# A two-helix minibinder against RimM

The target was the ribosome maturation factor RimM from a Saprospiraceae bacterium: MDEFIAIGHTQKPHALTGELKVFVEEAYLEDFLQAPMVFLDLKGQKLPFFVEQVRGEGAMIVAFEDINSREDAEKISKKELFIRQQDLIPDTERQLPVKDLEYSDYIGFQIQDTQLGAVGVIEDIAELPQQEMAVVQYKEKEILIPLNQTWIVEVLEQQRIVLMDLPEGLLDL

The starting binder had 76 residues: NGMTEEELLAEVEQLAAILDALFAQMLRLFEEMYEAGAAGDNRRFREAFAERRRVKAVFKTFRARYFKVFFEWLDR

The two are predicted to dock like this:
Amino acid sequence: MDEFIAIGHTQKPHALTGELKVFVEEAYLEDFLQAPMVFLDLKGQKLPFFVEQVRGEGAMIVAFEDINSREDAEKISKKELFIRQQDLIPDTERQLPVKDLEYSDYIGFQIQDTQLGAVGVIEDIAELPQQEMAVVQYKEKEILIPLNQTWIVEVLEQQRIVLMDLPEGLLDL
Amino acid sequence: NGMTEEELLAEVEQLAAILDALFAQMLRLFEEMYEAGAAGDNRRFREAFAERRRVKAVFKTFRARYFKVFFEWLDR
């Protein structure tokens, strides 16, 4: 059966758009950011919610899919937050956290590969529940490049570069 | 509407299970895209990408329905 791990809690609404301040324990931050769904305890039931975006520098501000008003955000404020045991990142796959959690901020950055060099500029982000995809023009074709933690070597913000170690053959389309 | 709180919760739970299954399908299709890309199989890659987009649209539809029923249940 589902086994839930408490990782934090929702706090109060932020702004009028349905965002909330959310506390997540540091030990579970990577897990929260990669989980396909997270769970809130509402009336004794653990029910799924879906993170659209995370932003903020000290306090984490979370936009949940389909939570689009302050009124709706208030109804899920101050609730205990959980992740399923099955959604935890195995210890062998944990990497340094990416501090900048909004991949849309990387639109305009150049992807460079450690072996191939310059690949292309990120023109858009395709949002998948577990995996953001960079939309890039490469050799006059539109390709999708997964922005996952195991392939991102470093983000060079001043140079506007996302340095990646892409699997061999990914770009041979 | 005439649904009891218990009936609403049962529907919320049923919709949550549907969302979990659709997400698993999207994950499987993403893995297929990755494998096709690594193999240089452009047709297979594009087919999996297109199918994943279709499944994502269905997922969004059920997610909207899920939250509509969820808020009705929560307000009881």

In the starting model, both binder helices lay against a largely hydrophobic surface formed by target Leu42, Leu47, Pro48, Phe49 and Phe50. Helix 1 also reached target Pro36, Met37 and Arg84, while helix 2 met the acidic pair Glu65 and Asp66 and a target helix bearing Asp72, Lys75 and Ile76.

Every structure and every verdict on binding here came from calculation, with nothing measured. Each step was compared with the parent sequence, meaning the best design up to that point.

## Helix 1 beside target Arg84

The first step, D20N/K56R, was predicted to be very damaging. Binder Asp20, in helix 1, had rested against target Met37 and formed a salt bridge with Arg84, whereas binder Lys56, in helix 2, had no consistent partner. The variant could not be placed reliably on the target. Losing the charge opposite Arg84 was a plausible cause, but the substitutions were not tested apart. Neither was kept.

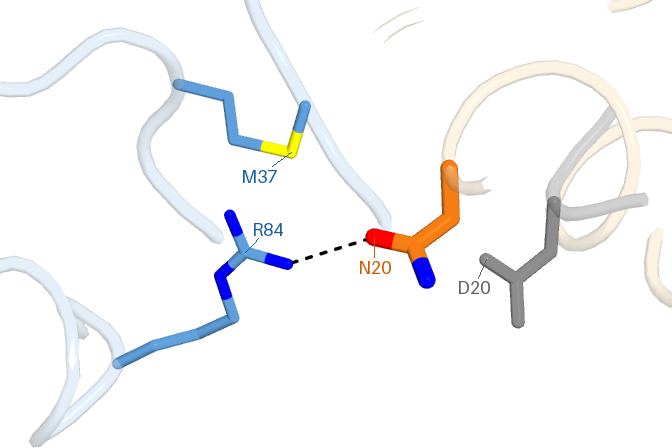
D20N beside target Met37 and Arg84, with the old side chain in gray, the new one in orange and target residues in blue. In every panel, a dashed line is a polar contact in that particular model; the discussion ignores those that don't recur across predictions.

## Helix 2 along the hydrophobic surface and its rim

F70V was predicted to bind better and became the parent sequence. Binder Phe70 had touched target Leu42, Leu47, Phe49 and Ile76; valine reached only Leu47. The binder shifted, bringing its Phe71 against target Ile76, while its Phe30 left target Gln131 and its Leu74 left target Lys75. The smaller side chain may have let the helix settle more comfortably, so a residue with many neighbors need not be the best fit.

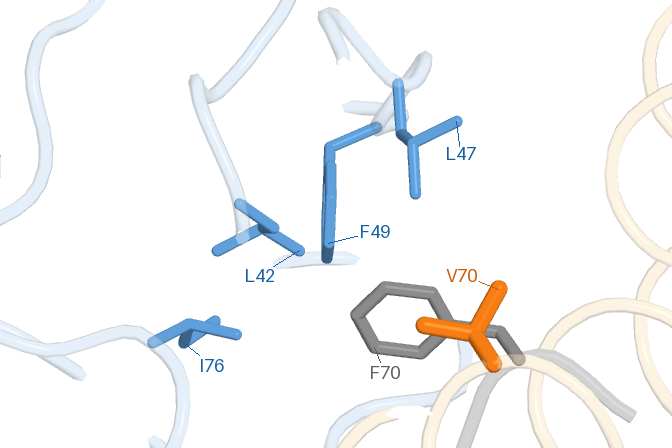
F70V with target Leu42, Leu47, Phe49 and Ile76.

Next came R63L/F71R, which the calculation disfavored. Binder Leu63 still lay against target Phe50, Glu65 and Asp66, but could not reproduce arginine's salt bridges to the acids. Binder Arg71 gained a salt bridge to target Asp72 and a hydrogen bond to the Asp66 backbone, at the cost of the ring's packing against Ile67, Lys75 and Ile76. Either exchange could have been responsible, and both were dropped.

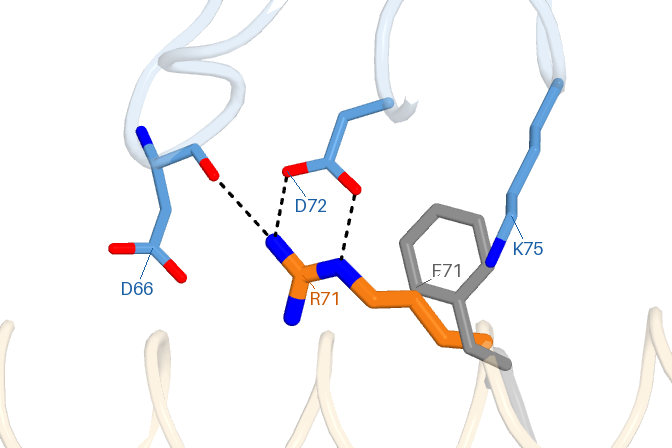
F71R with target Asp66, Asp72 and Lys75, the old binder overlaid on the new pose.

L74T, near the end of helix 2, was predicted to bind much worse and was discarded. Threonine touched target Leu42 and Lys43 just as leucine had, although the binder moved. These unchanged partners did not explain so large an effect; perhaps a short, polar, β-branched side chain covered them less well or suited the helix poorly.

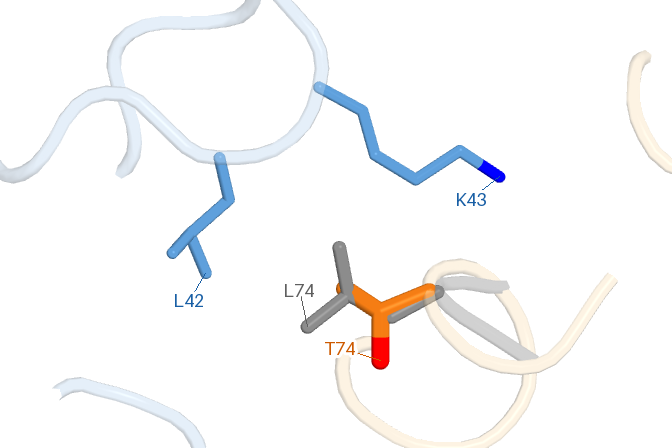
L74T with target Leu42 and Lys43, the old binder overlaid on the new pose.

Y66R was strongly disfavored, leaving the parent sequence unchanged. Binder Tyr66 had both packed against target Pro48 and hydrogen-bonded to its backbone. With arginine, no dependable arrangement of the complex emerged. Tyrosine offers proline a flat ring and holds a hydroxyl in a fixed position, a combination that flexible, charged arginine probably could not supply.

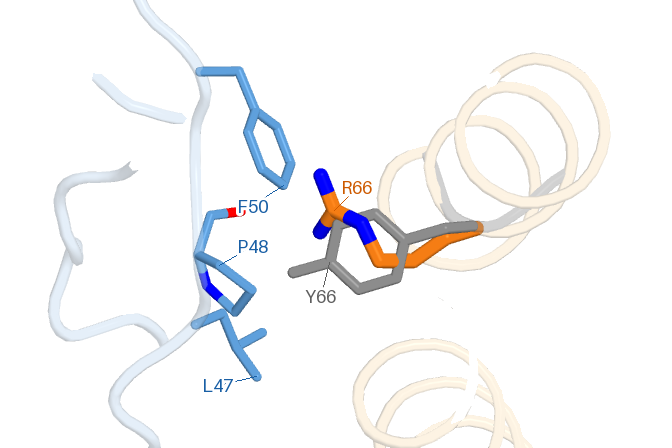
Y66R with target Leu47, Pro48 and Phe50, the variant overlaid on the earlier design's pose.

The pair E13Q/L74Y was predicted to be tolerated, with no clear gain, and was not carried forward. In helix 1, Gln13 hydrogen-bonded to target Gln45, which glutamate had only grazed. Binder Tyr74 retained target Leu42 and Lys43, adding contact with Lys75, a backbone hydrogen bond with Lys43 and a hydrogen bond to Lys79. Taken with the threonine result, this suggested that position 74 needed a sizeable nonpolar surface more than extra hydrogen bonds.

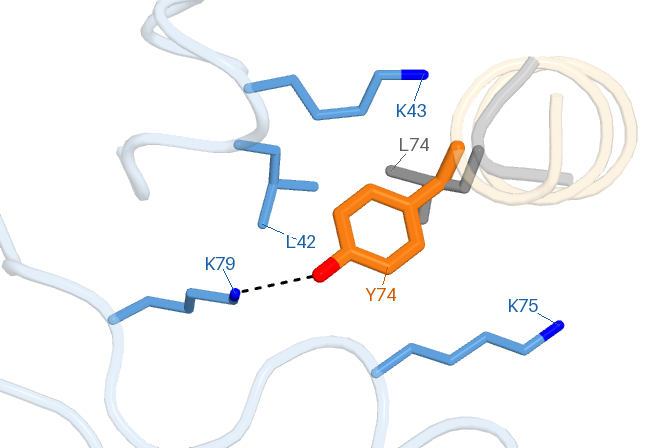
L74Y with target Leu42, Lys43, Lys75 and Lys79, the old binder overlaid on the new pose.

With E13H/R63Y, predicted binding was far worse, and the pair was rejected. Binder His13 hydrogen-bonded to target Gln45, and binder Tyr63 to the backbone of target Phe50, but the salt bridges to target Glu65 and Asp66 vanished. The binder also shifted, separating its Phe67, Phe71 and Asp75 from target Phe50, Ile76 and Lys75, respectively. Both replacements of Arg63 thus pointed to a need for positive charge, though neither was made alone.

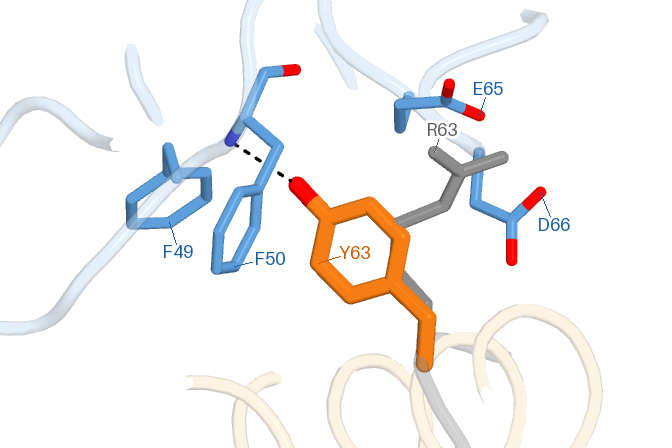
R63Y with target Phe49, Phe50, Glu65 and Asp66, the old binder overlaid on the new pose.

## The patch around target Gln159

F30G/A64K was predicted to be advantageous, and both substitutions joined the parent sequence. In helix 1, Phe30 had by then no stable partner, and Gly30 only brushed target Leu156, Gln159 and Ile161. Position 64, in helix 2, skimmed target Asp66 before and after. The gains lay elsewhere: binder Leu27 met target Gln158 and made a backbone hydrogen bond with Gln159, while binder Phe23 reached target Met37. Removing the ring may have let helix 1 approach, although this step could not apportion the credit.

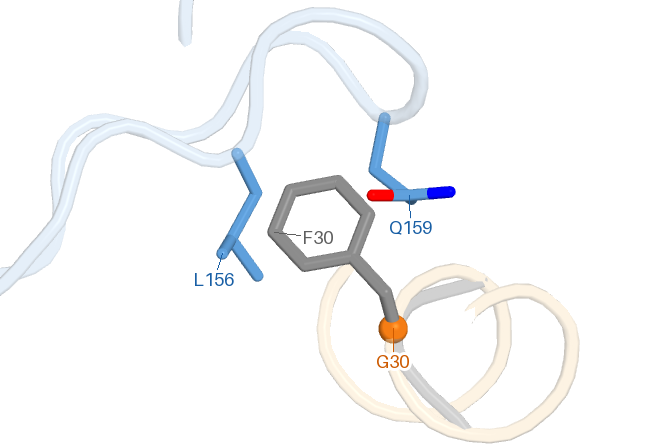
F30G with target Leu156 and Gln159, the old binder overlaid on the new pose.

G30Y/N42R was predicted to bind worse and was set aside. Binder Tyr30 leaned on target Leu156 and Gln159, and Arg42, in helix 2, hydrogen-bonded to the backbone of target Gln115. However, binder Leu27 lost its new contacts, and binder Met33 lost a backbone hydrogen bond with target Gln112. This again fitted the idea that a ring at position 30 held its neighbors away, without excluding an effect of Arg42.

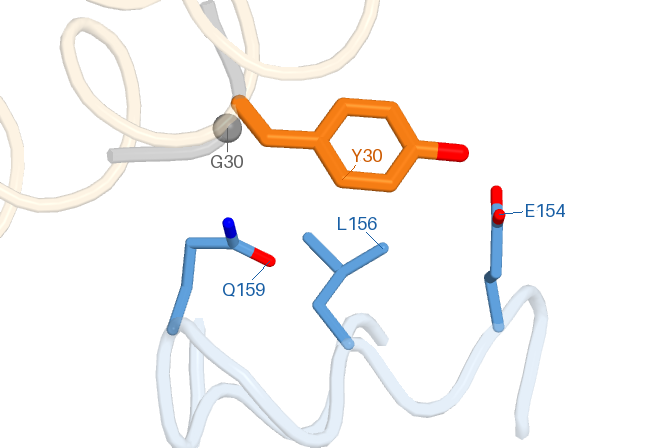
G30Y with target Glu154, Leu156 and Gln159.

## Around target Phe50 and Ile67

The calculation disfavored F59N, so it was not retained. Binder Phe59, in helix 2, had sat against target Phe50, whereas asparagine found no lasting contact. Binder Arg63 also lost its hold on target Asp66, and binder Leu27 its hydrogen bond with target Gln159. The aromatic pairing probably helped position both helices.

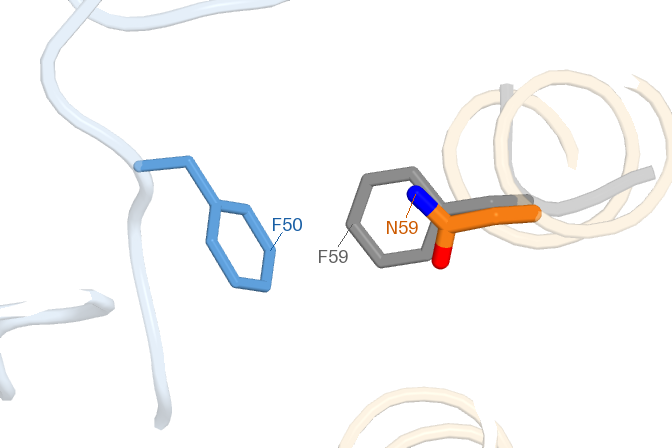
F59N beside target Phe50.

F71N, farther along helix 2, was predicted to be severely damaging and was also dropped. Binder Phe71 had nestled among target Ile67, Asp72, Lys75 and Ile76; asparagine offered just a hydrogen bond to Asp72. As with arginine earlier, a polar link to that acid seemed a poor replacement for covering the isoleucines, and this time the substitution stood alone.

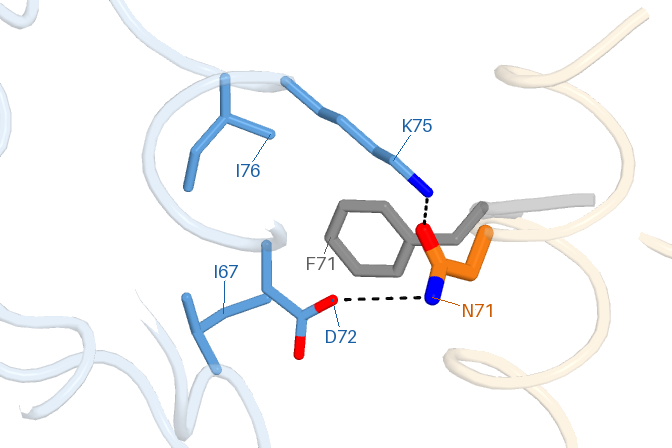
F71N with target Ile67, Asp72, Lys75 and Ile76.

F23M, in helix 1, was predicted to bind far better and entered the parent sequence. Methionine kept the ring's contacts with target Pro36 and Met37 and also reached Phe50. Binder Leu27 gained target Pro36, although binder Val70 drew away from target Leu47. A flexible hydrophobic side chain presumably followed this surface more closely than a rigid ring could.

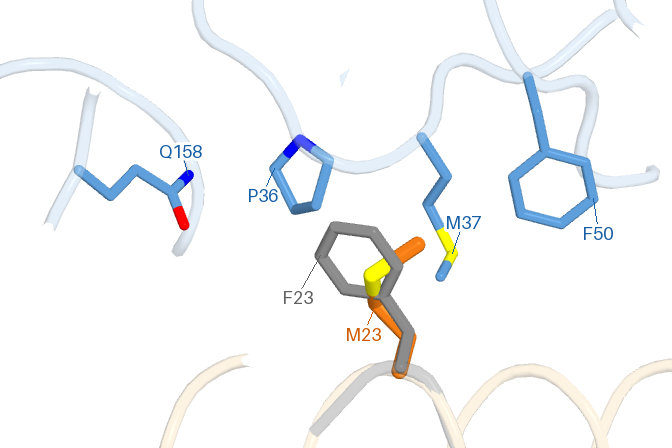
F23M with target Pro36, Met37, Phe50 and Gln158.

## The flanks of the interface

E31Q was predicted to be neutral, and the parent sequence stayed. Binder Glu31, in helix 1, had packed against target Gln159, which glutamine touched only lightly. Neither the negative charge nor that close contact appeared to matter much.

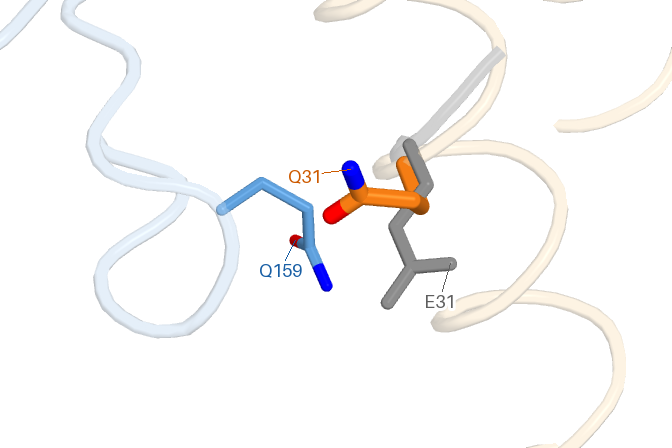
E31Q beside target Gln159.

F45H/W73S, at opposite ends of helix 2, was disfavored and not adopted. Binder His45 stayed against target Gln112 and Gly117 and added a hydrogen bond to Gln112, but lost Thr114. Binder Ser73 preserved a backbone hydrogen bond with target Lys43 while giving up tryptophan's packing across Leu42, Lys43, Gln45 and Leu47. Binder Leu9 also left target Gln45, though binder Val70 regained target Leu47. Reduced packing at either end could have accounted for the result.

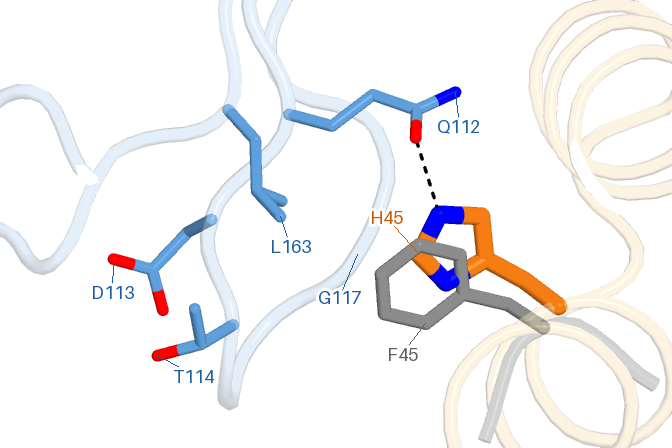
F45H with target Gln112, Asp113, Thr114, Gly117 and Leu163.

E31D/K64A left predicted binding about the same and was not kept. Binder Asp31 traded packing against target Gln159 for a hydrogen bond to it, and binder Ala64, like lysine, scarcely reached target Asp66. Unless the two effects cancelled, Lys64 contributed little, which indirectly suggested that F30G had driven the earlier paired gain.

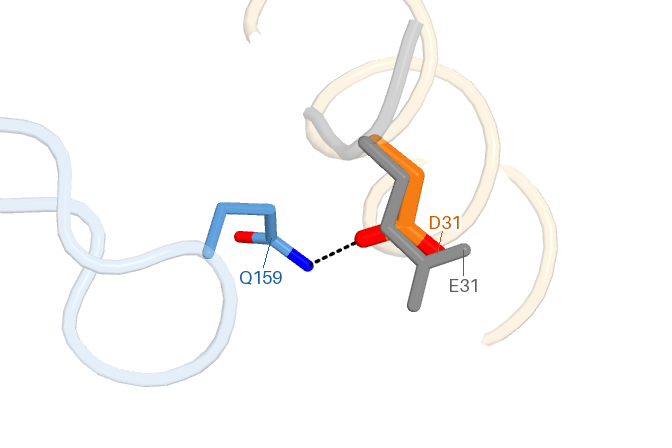
E31D beside target Gln159.

## The interface as a whole

The best design carried F23M/F30G/A64K/F70V and was predicted to bind far better than the start, with a confidently modelled interface: NGMTEEELLAEVEQLAAILDALMAQMLRLGEEMYEAGAAGDNRRFREAFAERRRVKAVFKTFRKRYFKVVFEWLDR

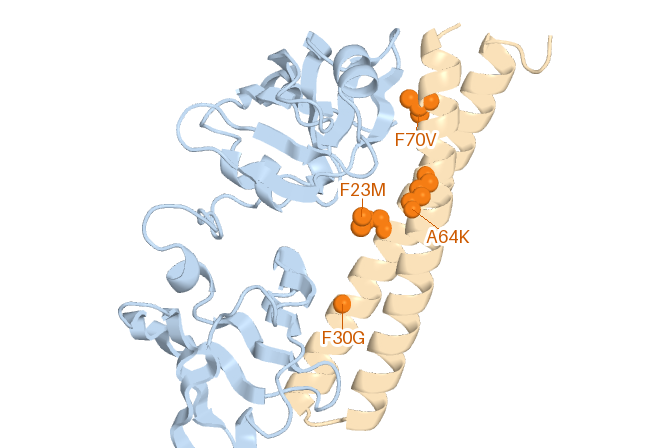
The final complex, with the target in pale blue, the binder in pale orange and side chains that differ from the start as orange spheres.

The predictions favored a well-fitted hydrophobic center. Single substitutions supported binder Phe59 against target Phe50, binder Tyr66 against target Pro48, binder Phe71 over target Ile67 and Ile76, and flexible binder Met23 across target Pro36, Met37 and Phe50. On the binder, position 70 did better with valine than phenylalanine, while position 74 suited leucine or tyrosine.

Paired substitutions gave more tentative support for binder Asp20 opposite target Arg84, binder Arg63 opposite target Glu65 and Asp66, and the binder's large Phe45 and Trp73 and tiny Gly30. Binder positions 31 and 64 accepted the alternatives tried. Overall, the predictions favored keeping complementary charges at the rim, avoiding rings at binder positions 30 and 70, and not trading hydrophobic packing for a polar side chain, even one that made a new hydrogen bond.